Scientist: The binder covers a surface made mostly of strands on aldose 1-epimerase from the Telluria group.

The target is: MELSITQEDAGHTAEGLPLYIFTLCNRHGMEVRLSTMGGSIACLRAPDRHGRLADVVHAEAPDCGIHLLPAPGRALHRLPWHAVPLVEDASVGLRLVSPGPQSVVATYVLDEANGLSLHCHAPAAAQATLSLRAAFNMAGEGDAGKQLMMVRAGQVVPAGAHEQDVAGTAWDCRSARPAEELPGQARYLLDPDRGENAALRLSDPDSGRLLEIFTNASSIRIGPGDPPTYFWLEPLMPASDGCLKLRCGAT

The starting nanobody is: QVQLVESGGGLVQAGGSLRLSCAASGRGVSDLAFAWFRRAPGKEREFVAAIRWSDGSTYYTDSVKGRFTISRDHAKNTVSLQMNSLRPEDTAVYYCAAYRMRGNIYVVPLSWGQGTRVTVSA

Modelled complex:
Amino acid sequence: MELSITQEDAGHTAEGLPLYIFTLCNRHGMEVRLSTMGGSIACLRAPDRHGRLADVVHAEAPDCGIHLLPAPGRALHRLPWHAVPLVEDASVGLRLVSPGPQSVVATYVLDEANGLSLHCHAPAAAQATLSLRAAFNMAGEGDAGKQLMMVRAGQVVPAGAHEQDVAGTAWDCRSARPAEELPGQARYLLDPDRGENAALRLSDPDSGRLLEIFTNASSIRIGPGDPPTYFWLEPLMPASDGCLKLRCGAT
Amino acid sequence: QVQLVESGGGLVQAGGSLRLSCAASGRGVSDLAFAWFRRAPGKEREFVAAIRWSDGSTYYTDSVKGRFTISRDHAKNTVSLQMNSLRPEDTAVYYCAAYRMRGNIYVVPLSWGQGTRVTVSA
């Protein structure tokens, strides 16, 4: 496998603007496909414990892509972004810039340690929030409910409810547990003193695939698909300096 | 397998022009594409322009379209980048790269040149 980035035509918007897919590969065979539509992750092929690749991203899930919150007049995840390939000795990347006056600059980098990093900021909206919404199934396909989720969060805001402690409740994911046991969608308030530890781990026991999320986000929204063939994850990062790393491994 | 040597960098005022040249030597040039990348201080090495050797097809990043022109010279085995209407944000070390194309654009370098510095003063 080679360290590479390639560009492919991916059609047009309804207004006729061109869309592209960029495929990033490292020397270990990890493959990431990034769409200029919303700066979204279209595919992430990660190895199981035996080195077999599967796409663990479900790009069909609603509202995938990069968001600025509060939203500008047109939602950024539904717009074509400009893209520039980046090539270093030990990594490949893509810098994406959203259209309009509240532009977001988002830089994805795939490294040789199976990490996909995203650094993003909105110079004209530094007080806002940035997020990347992406949906995952570490088995690639099928039911994801048995996958084990750990979230370093002592507090949660369930959909339609007030902030509460997770201790003693069904929301407590501080130890890994089956994701299907979570009661529904919620915003988890990430522990501030994580150091270099992952904010979230999602693992598939059958394949051994493990996703770790590292971020400077203060919270992460999580919810199941219906049916639960994926879980969508949405870190909420400062628009002044959003940092996110998705690391794929195996157990 | 392909060796690349850049030249033509220098200091220029905003609005000015420079022409960069990349001399290629070695085997297999006809199957390759050639590109210019640039690294601004503290930044990643980003794509600027590419040309497929076989048919002369060109590709440009949006920020340079209409200002930069990439070209090839079969007789001299060189690739050139004519840079017009230069801006301070074009300041960078410019690298020539050779790579294989598949589909529209490959950005997988088989080799790099050493780089040539371009400085655009305000």

How do they meet?

Colleague: Numbering each chain sequentially, the binder's framework lies along target residues Val84 to Asp89, and its CDR3 loop meets the target's N-terminal strand. Every structure and binding effect here is computed, not measured.

Scientist: Binder Tyr106 rests against target Thr6. What's the binding outcome of p.Tyr106Phe?

Colleague: A predicted improvement, making this the current lead. Phe106 only grazes target Ile5 and Thr6, so the contacts don't explain the gain.

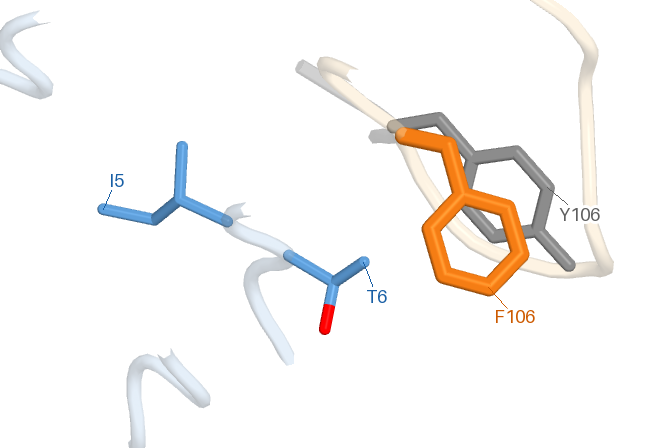
The substitution p.Tyr106Phe, old side chain gray and new orange, with target Ile5 and Thr6 in blue. These views use one predicted model apiece and draw its polar contacts as dashes; the text follows the consensus of the predictions, so the two can differ.

Scientist: Binder Arg102 forms a salt bridge with target Glu2, Asn104 brushes target Gln7 and Glu8, and Phe106 makes those light contacts. Does p.Arg102Lys/p.Asn104Ser/p.Phe106Pro leave binding intact?

Colleague: No, it severely impairs predicted binding, and no reliable pose emerges. Proline may distort the loop, but its effect isn't isolated.

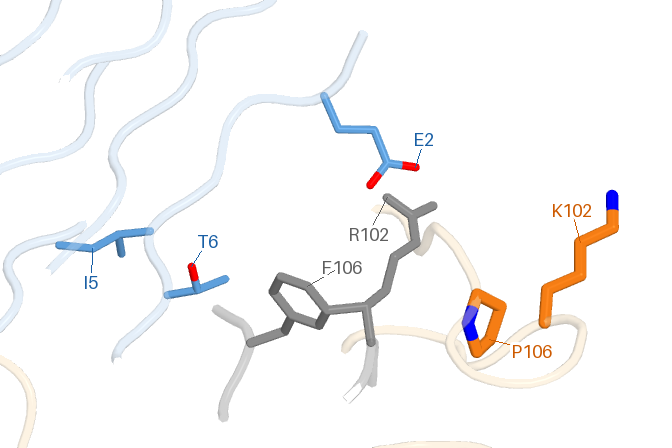
Overlaid on the lead's pose, p.Arg102Lys/p.Phe106Pro with target Glu2, Ile5 and Thr6.

Scientist: Binder Val107 shares a backbone hydrogen bond with target Ile5, and Val108 contacts target Ser4 and, like Arg102, Glu2. With p.Arg102Tyr/p.Val107Phe/p.Val108Arg, would the binder hold on more firmly?

Colleague: No, far less firmly in the prediction, with no trustworthy placement. Larger side chains may crowd the target strand.

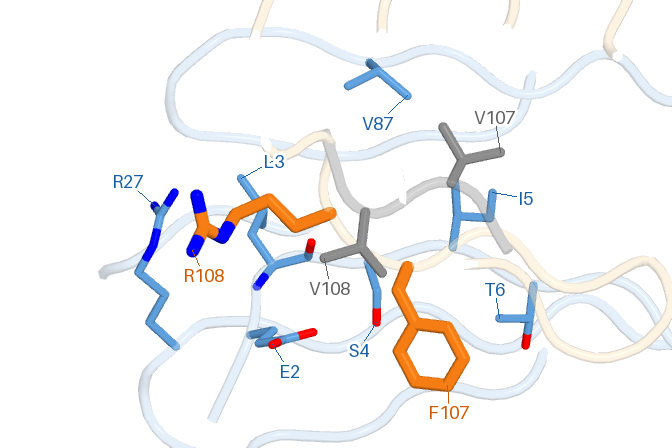
Overlaid on the lead's pose, p.Val107Phe/p.Val108Arg with target Glu2 through Thr6.

Scientist: Binder Phe106, Val107 and Val108 line that strand. Would p.Phe106Leu/p.Val107Ile/p.Val108Ile bind any differently from the current lead?

Colleague: Yes, much more weakly, as modelled. The pose is uncertain, but all three stay hydrophobic, suggesting that shape matters.

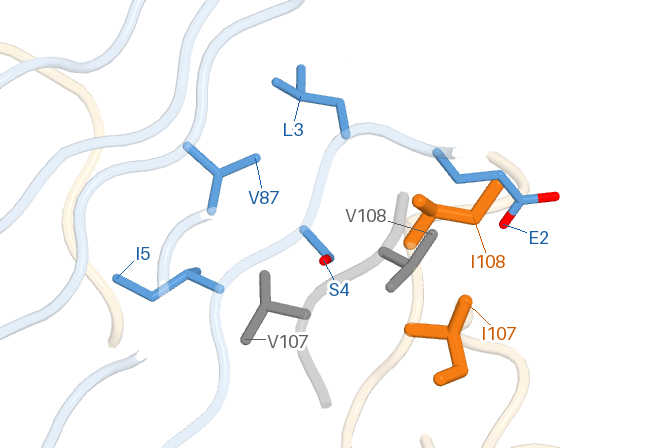
The substitutions p.Val107Ile/p.Val108Ile with target Glu2 through Ile5.

Scientist: Rate p.Arg102Tyr alone, which removes the bridge to target Glu2, as positive, negative or null for affinity.

Colleague: Strongly negative, most likely, with no dependable pose predicted. Either the lost charge or the added ring could be responsible.

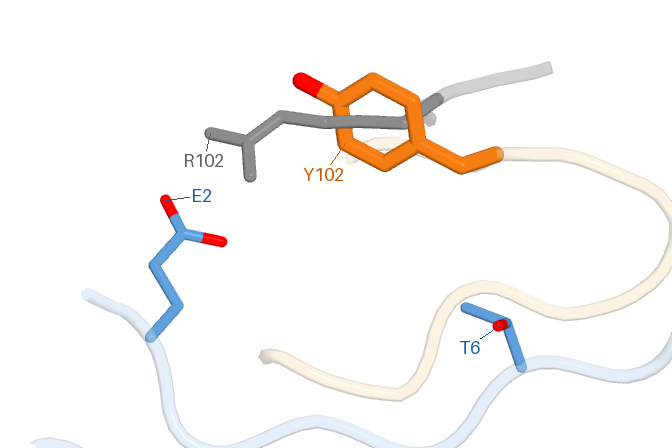
The substitution p.Arg102Tyr with target Glu2 and Thr6.

Scientist: Consider p.Arg102Ser/p.Asn104Ile/p.Val107Ala, replacing residues that meet target Glu2, Gln7 and Ile5, respectively. Does it raise, lower or preserve binding?

Colleague: It raises predicted binding and becomes the current lead. Ser102 has no stable contact, Ile104 grazes target Thr6, Ala107 sits against target Ser4, and Phe106 now reaches target Pro85. The loop seems to resettle, and the salt bridge looks dispensable.

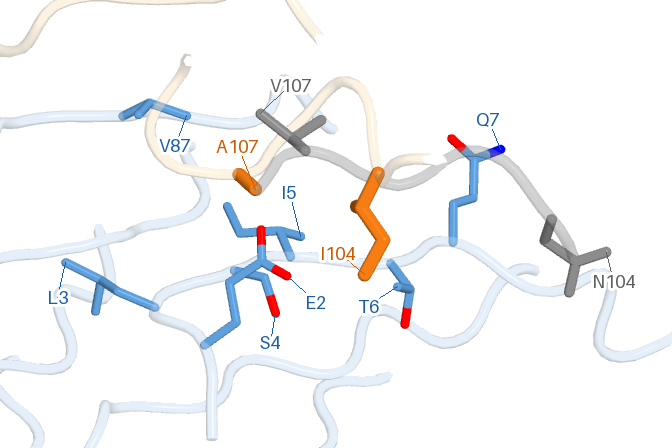
The substitutions p.Asn104Ile/p.Val107Ala with target Glu2 through Gln7.

Scientist: From those contacts, what's the outcome of p.Ser102Arg/p.Phe106Tyr/p.Ala107Ile?

Colleague: A large predicted reduction. Arg102 finds no steady partner, Tyr106 lies against target Thr6, and Ile107 regains the backbone bond to target Ile5. Tyrosine may contribute, given the first trial.

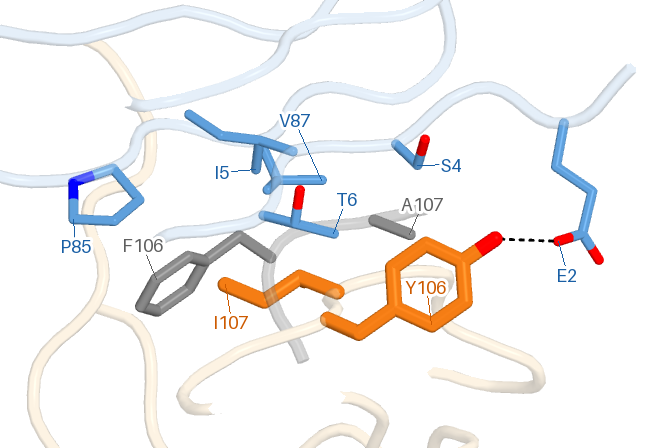
The substitutions p.Phe106Tyr/p.Ala107Ile with target Ile5, Thr6 and Pro85, the old binder overlaid on the new pose.

Scientist: Binder Val108 now nestles against target Leu3, their backbones hydrogen-bonded. Does p.Val108Tyr leave binding intact?

Colleague: No, computed binding falls sharply. Tyr108 contacts target Glu2 and Leu3 without the backbone bond, perhaps because the ring pushes the chains apart.

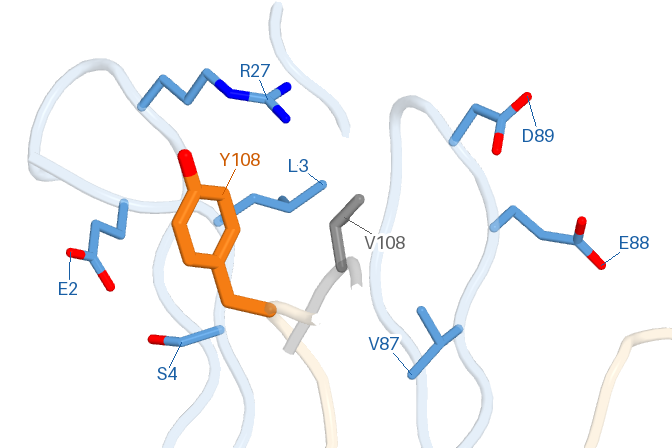
The substitution p.Val108Tyr with target Glu2, Leu3 and Ser4.

Scientist: Binder Phe106 leans on target Pro85. Would p.Phe106Met give a firmer hold?

Colleague: No, a weaker one is expected. Met106 merely skims target Ser4 and Ile5; a flexible chain may fit against proline less well than a flat ring.

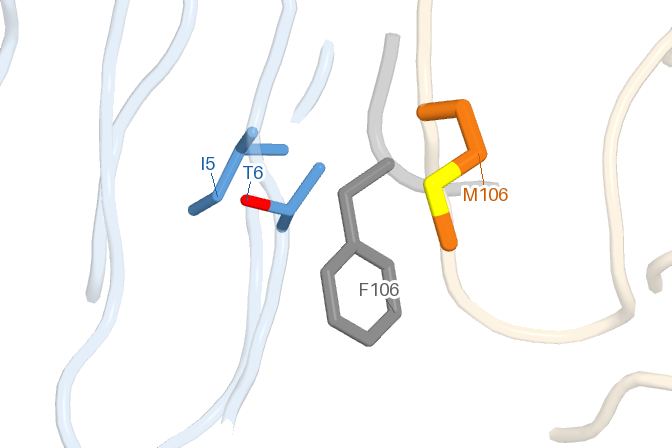
The substitution p.Phe106Met with target Ile5 and Thr6, the old binder overlaid on the new pose.

Scientist: Binder Tyr59 hydrogen-bonds to target Gln7, while Ile104 and Val108 meet target Thr6 and Leu3. Would p.Tyr59Ser/p.Ile104Thr/p.Val108Tyr bind any differently?

Colleague: Yes, far more weakly by prediction, with no credible pose. Tyr108, costly alone, may be enough to explain it.

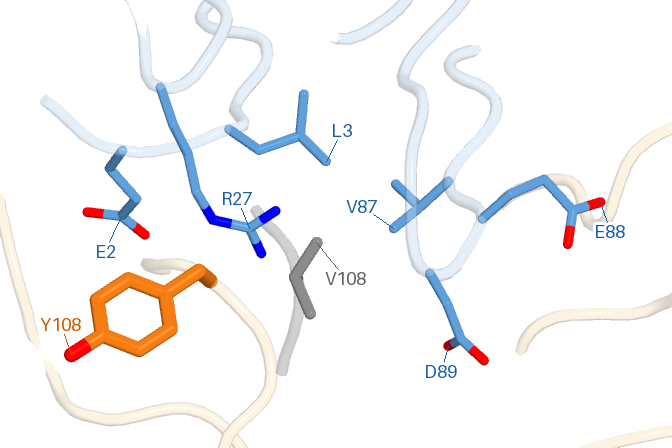
Overlaid on the lead's pose, p.Val108Tyr with target Glu2, Leu3 and Val87.

Scientist: Rate p.Ile104Asn/p.Phe106Tyr/p.Ala107Ile, where the old residues touch target Thr6, Pro85 and Ser4, respectively.

Colleague: Strongly negative for predicted affinity. Asn104 brushes target Gln7 and Glu8, Tyr106 meets target Thr6, and Ile107 bonds to target Ile5's backbone and contacts target Pro85. Binder Pro109 gains target Val87, but Val108 trades target Leu3 for Ser4, losing a backbone bond, which may offset the gains.

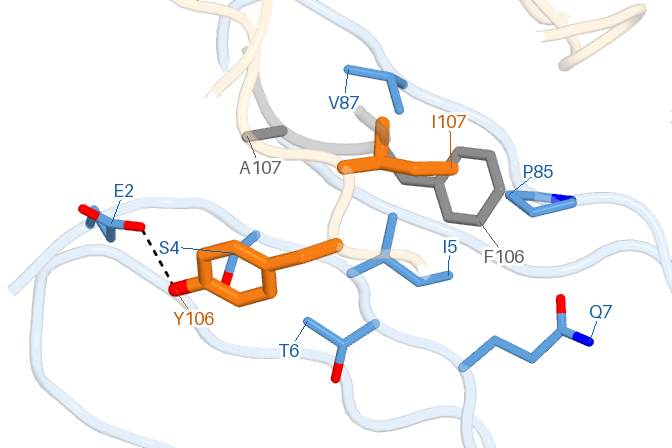
The substitutions p.Phe106Tyr/p.Ala107Ile with target Ile5, Thr6 and Pro85.

Scientist: Binder Pro109 grazes target Val87, while Phe106 and Val108 hold target Pro85 and Leu3. Does p.Phe106Ile/p.Val108Ile/p.Pro109Tyr raise, lower or preserve binding?

Colleague: It greatly lowers modelled binding and leaves the pose unresolved. Losing proline's rigidity is one possible cause.

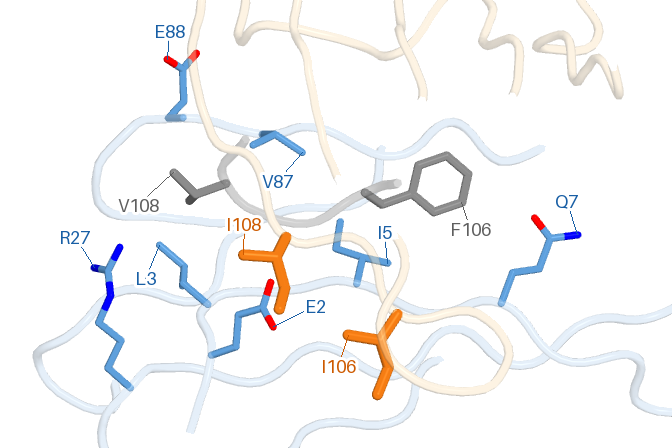
Overlaid on the lead's pose, p.Phe106Ile/p.Val108Ile with target Leu3, Ile5 and Val87.

Scientist: What's the outcome of p.Tyr59Asp, at the CDR2 residue bonded to target Gln7?

Colleague: A predicted reduction. Asp59 makes no lasting contact, probably being too short to reach.

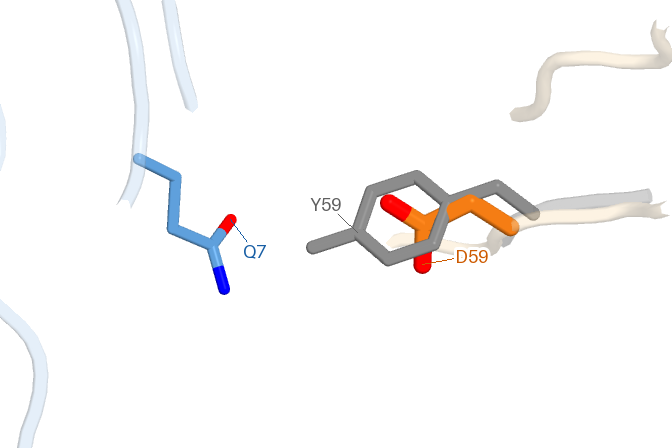
The substitution p.Tyr59Asp with target Gln7.

Scientist: Binder Tyr99 has no steady target contact, while Ile104 skims target Thr6 and Ala107 meets target Ser4. Does p.Tyr99Leu/p.Ile104Asn/p.Ala107Ile leave binding intact?

Colleague: Yes, and predicted binding improves, making this the current lead. Leu99 also lacks a steady partner, Asn104 brushes target Gln7, and Ile107 lightly touches target Leu3, Ser4 and Ile5. These contacts don't explain the gain.

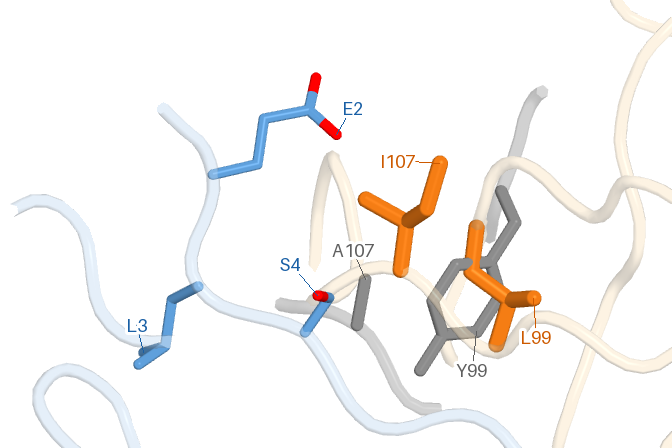
The substitutions p.Tyr99Leu/p.Ala107Ile with target Glu2, Leu3 and Ser4.

Scientist: Binder Phe106, Ile107 and Val108 now just skim the target between Leu3 and Thr6. Would p.Phe106Met/p.Ile107Val/p.Val108Tyr hold more firmly?

Colleague: No, far less firmly, as computed, and without a convincing pose. Met106 and Tyr108 each hurt an earlier lead, so both are suspects.

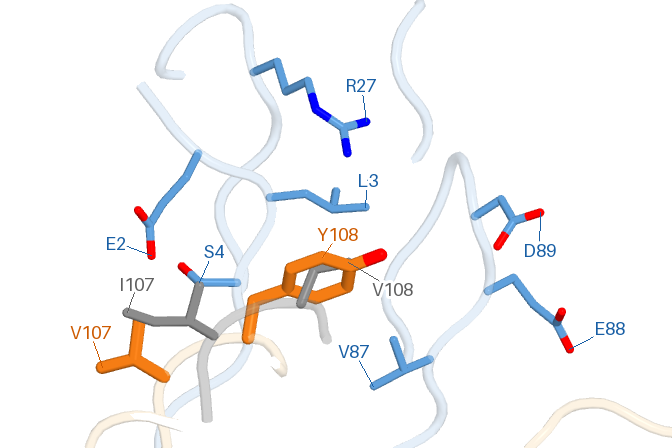
The substitutions p.Ile107Val/p.Val108Tyr with target Leu3, Ser4 and Val87.

Scientist: Binder Ile105 rests on target Thr6, beside those light contacts. Would p.Ile105Thr/p.Ile107Leu/p.Val108Leu bind any differently?

Colleague: Yes, much more weakly, by prediction. Thr105 keeps target Thr6, Leu107 grazes target Glu2 and Ser4, and Leu108 presses on target Leu3. The contacts offer no clear reason.

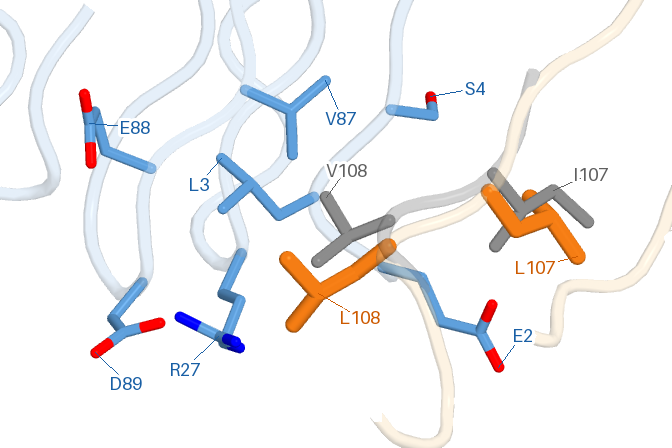
The substitutions p.Ile107Leu/p.Val108Leu with target Glu2, Leu3 and Ser4.

Scientist: Which design ranks best overall?

Colleague: The one carrying p.Tyr99Leu/p.Arg102Ser/p.Tyr106Phe/p.Val107Ile relative to the start. Its predicted binding is far better, and its interface is confidently modelled.

Its sequence is: QVQLVESGGGLVQAGGSLRLSCAASGRGVSDLAFAWFRRAPGKEREFVAAIRWSDGSTYYTDSVKGRFTISRDHAKNTVSLQMNSLRPEDTAVYYCAALRMSGNIFIVPLSWGQGTRVTVSA

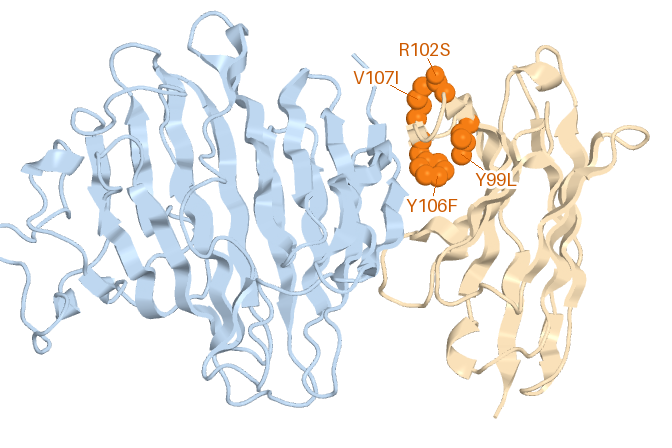
The final complex, target pale blue and binder pale orange, with side chains that differ from the start as orange spheres.

Scientist: So what does this target want from a binder?

Colleague: The predictions favor an interface carried largely by the framework, though no trial varies it. Binder Arg45 and Phe47 make backbone bonds with target Val87 and Pro85, and nonpolar Phe37, Pro109 and Trp112 gather around target Val87. Positive Arg39 and Arg45 pair with target Glu88 and Asp89, negative Glu44 and Glu46 pair with target Arg95, and Asp62 hydrogen-bonds to target His82.

In the binder's loops, they favor Tyr59 over aspartate, Phe106 over tyrosine or methionine, and a compact Val108, with Ile105 resting on target Thr6. Leu99, Ser102 and Ile107 are supported only in combination. They argue against tyrosine at binder position 102 and against enlarging Val108: every variant that enlarges it fares far worse, although only tyrosine is tried there alone.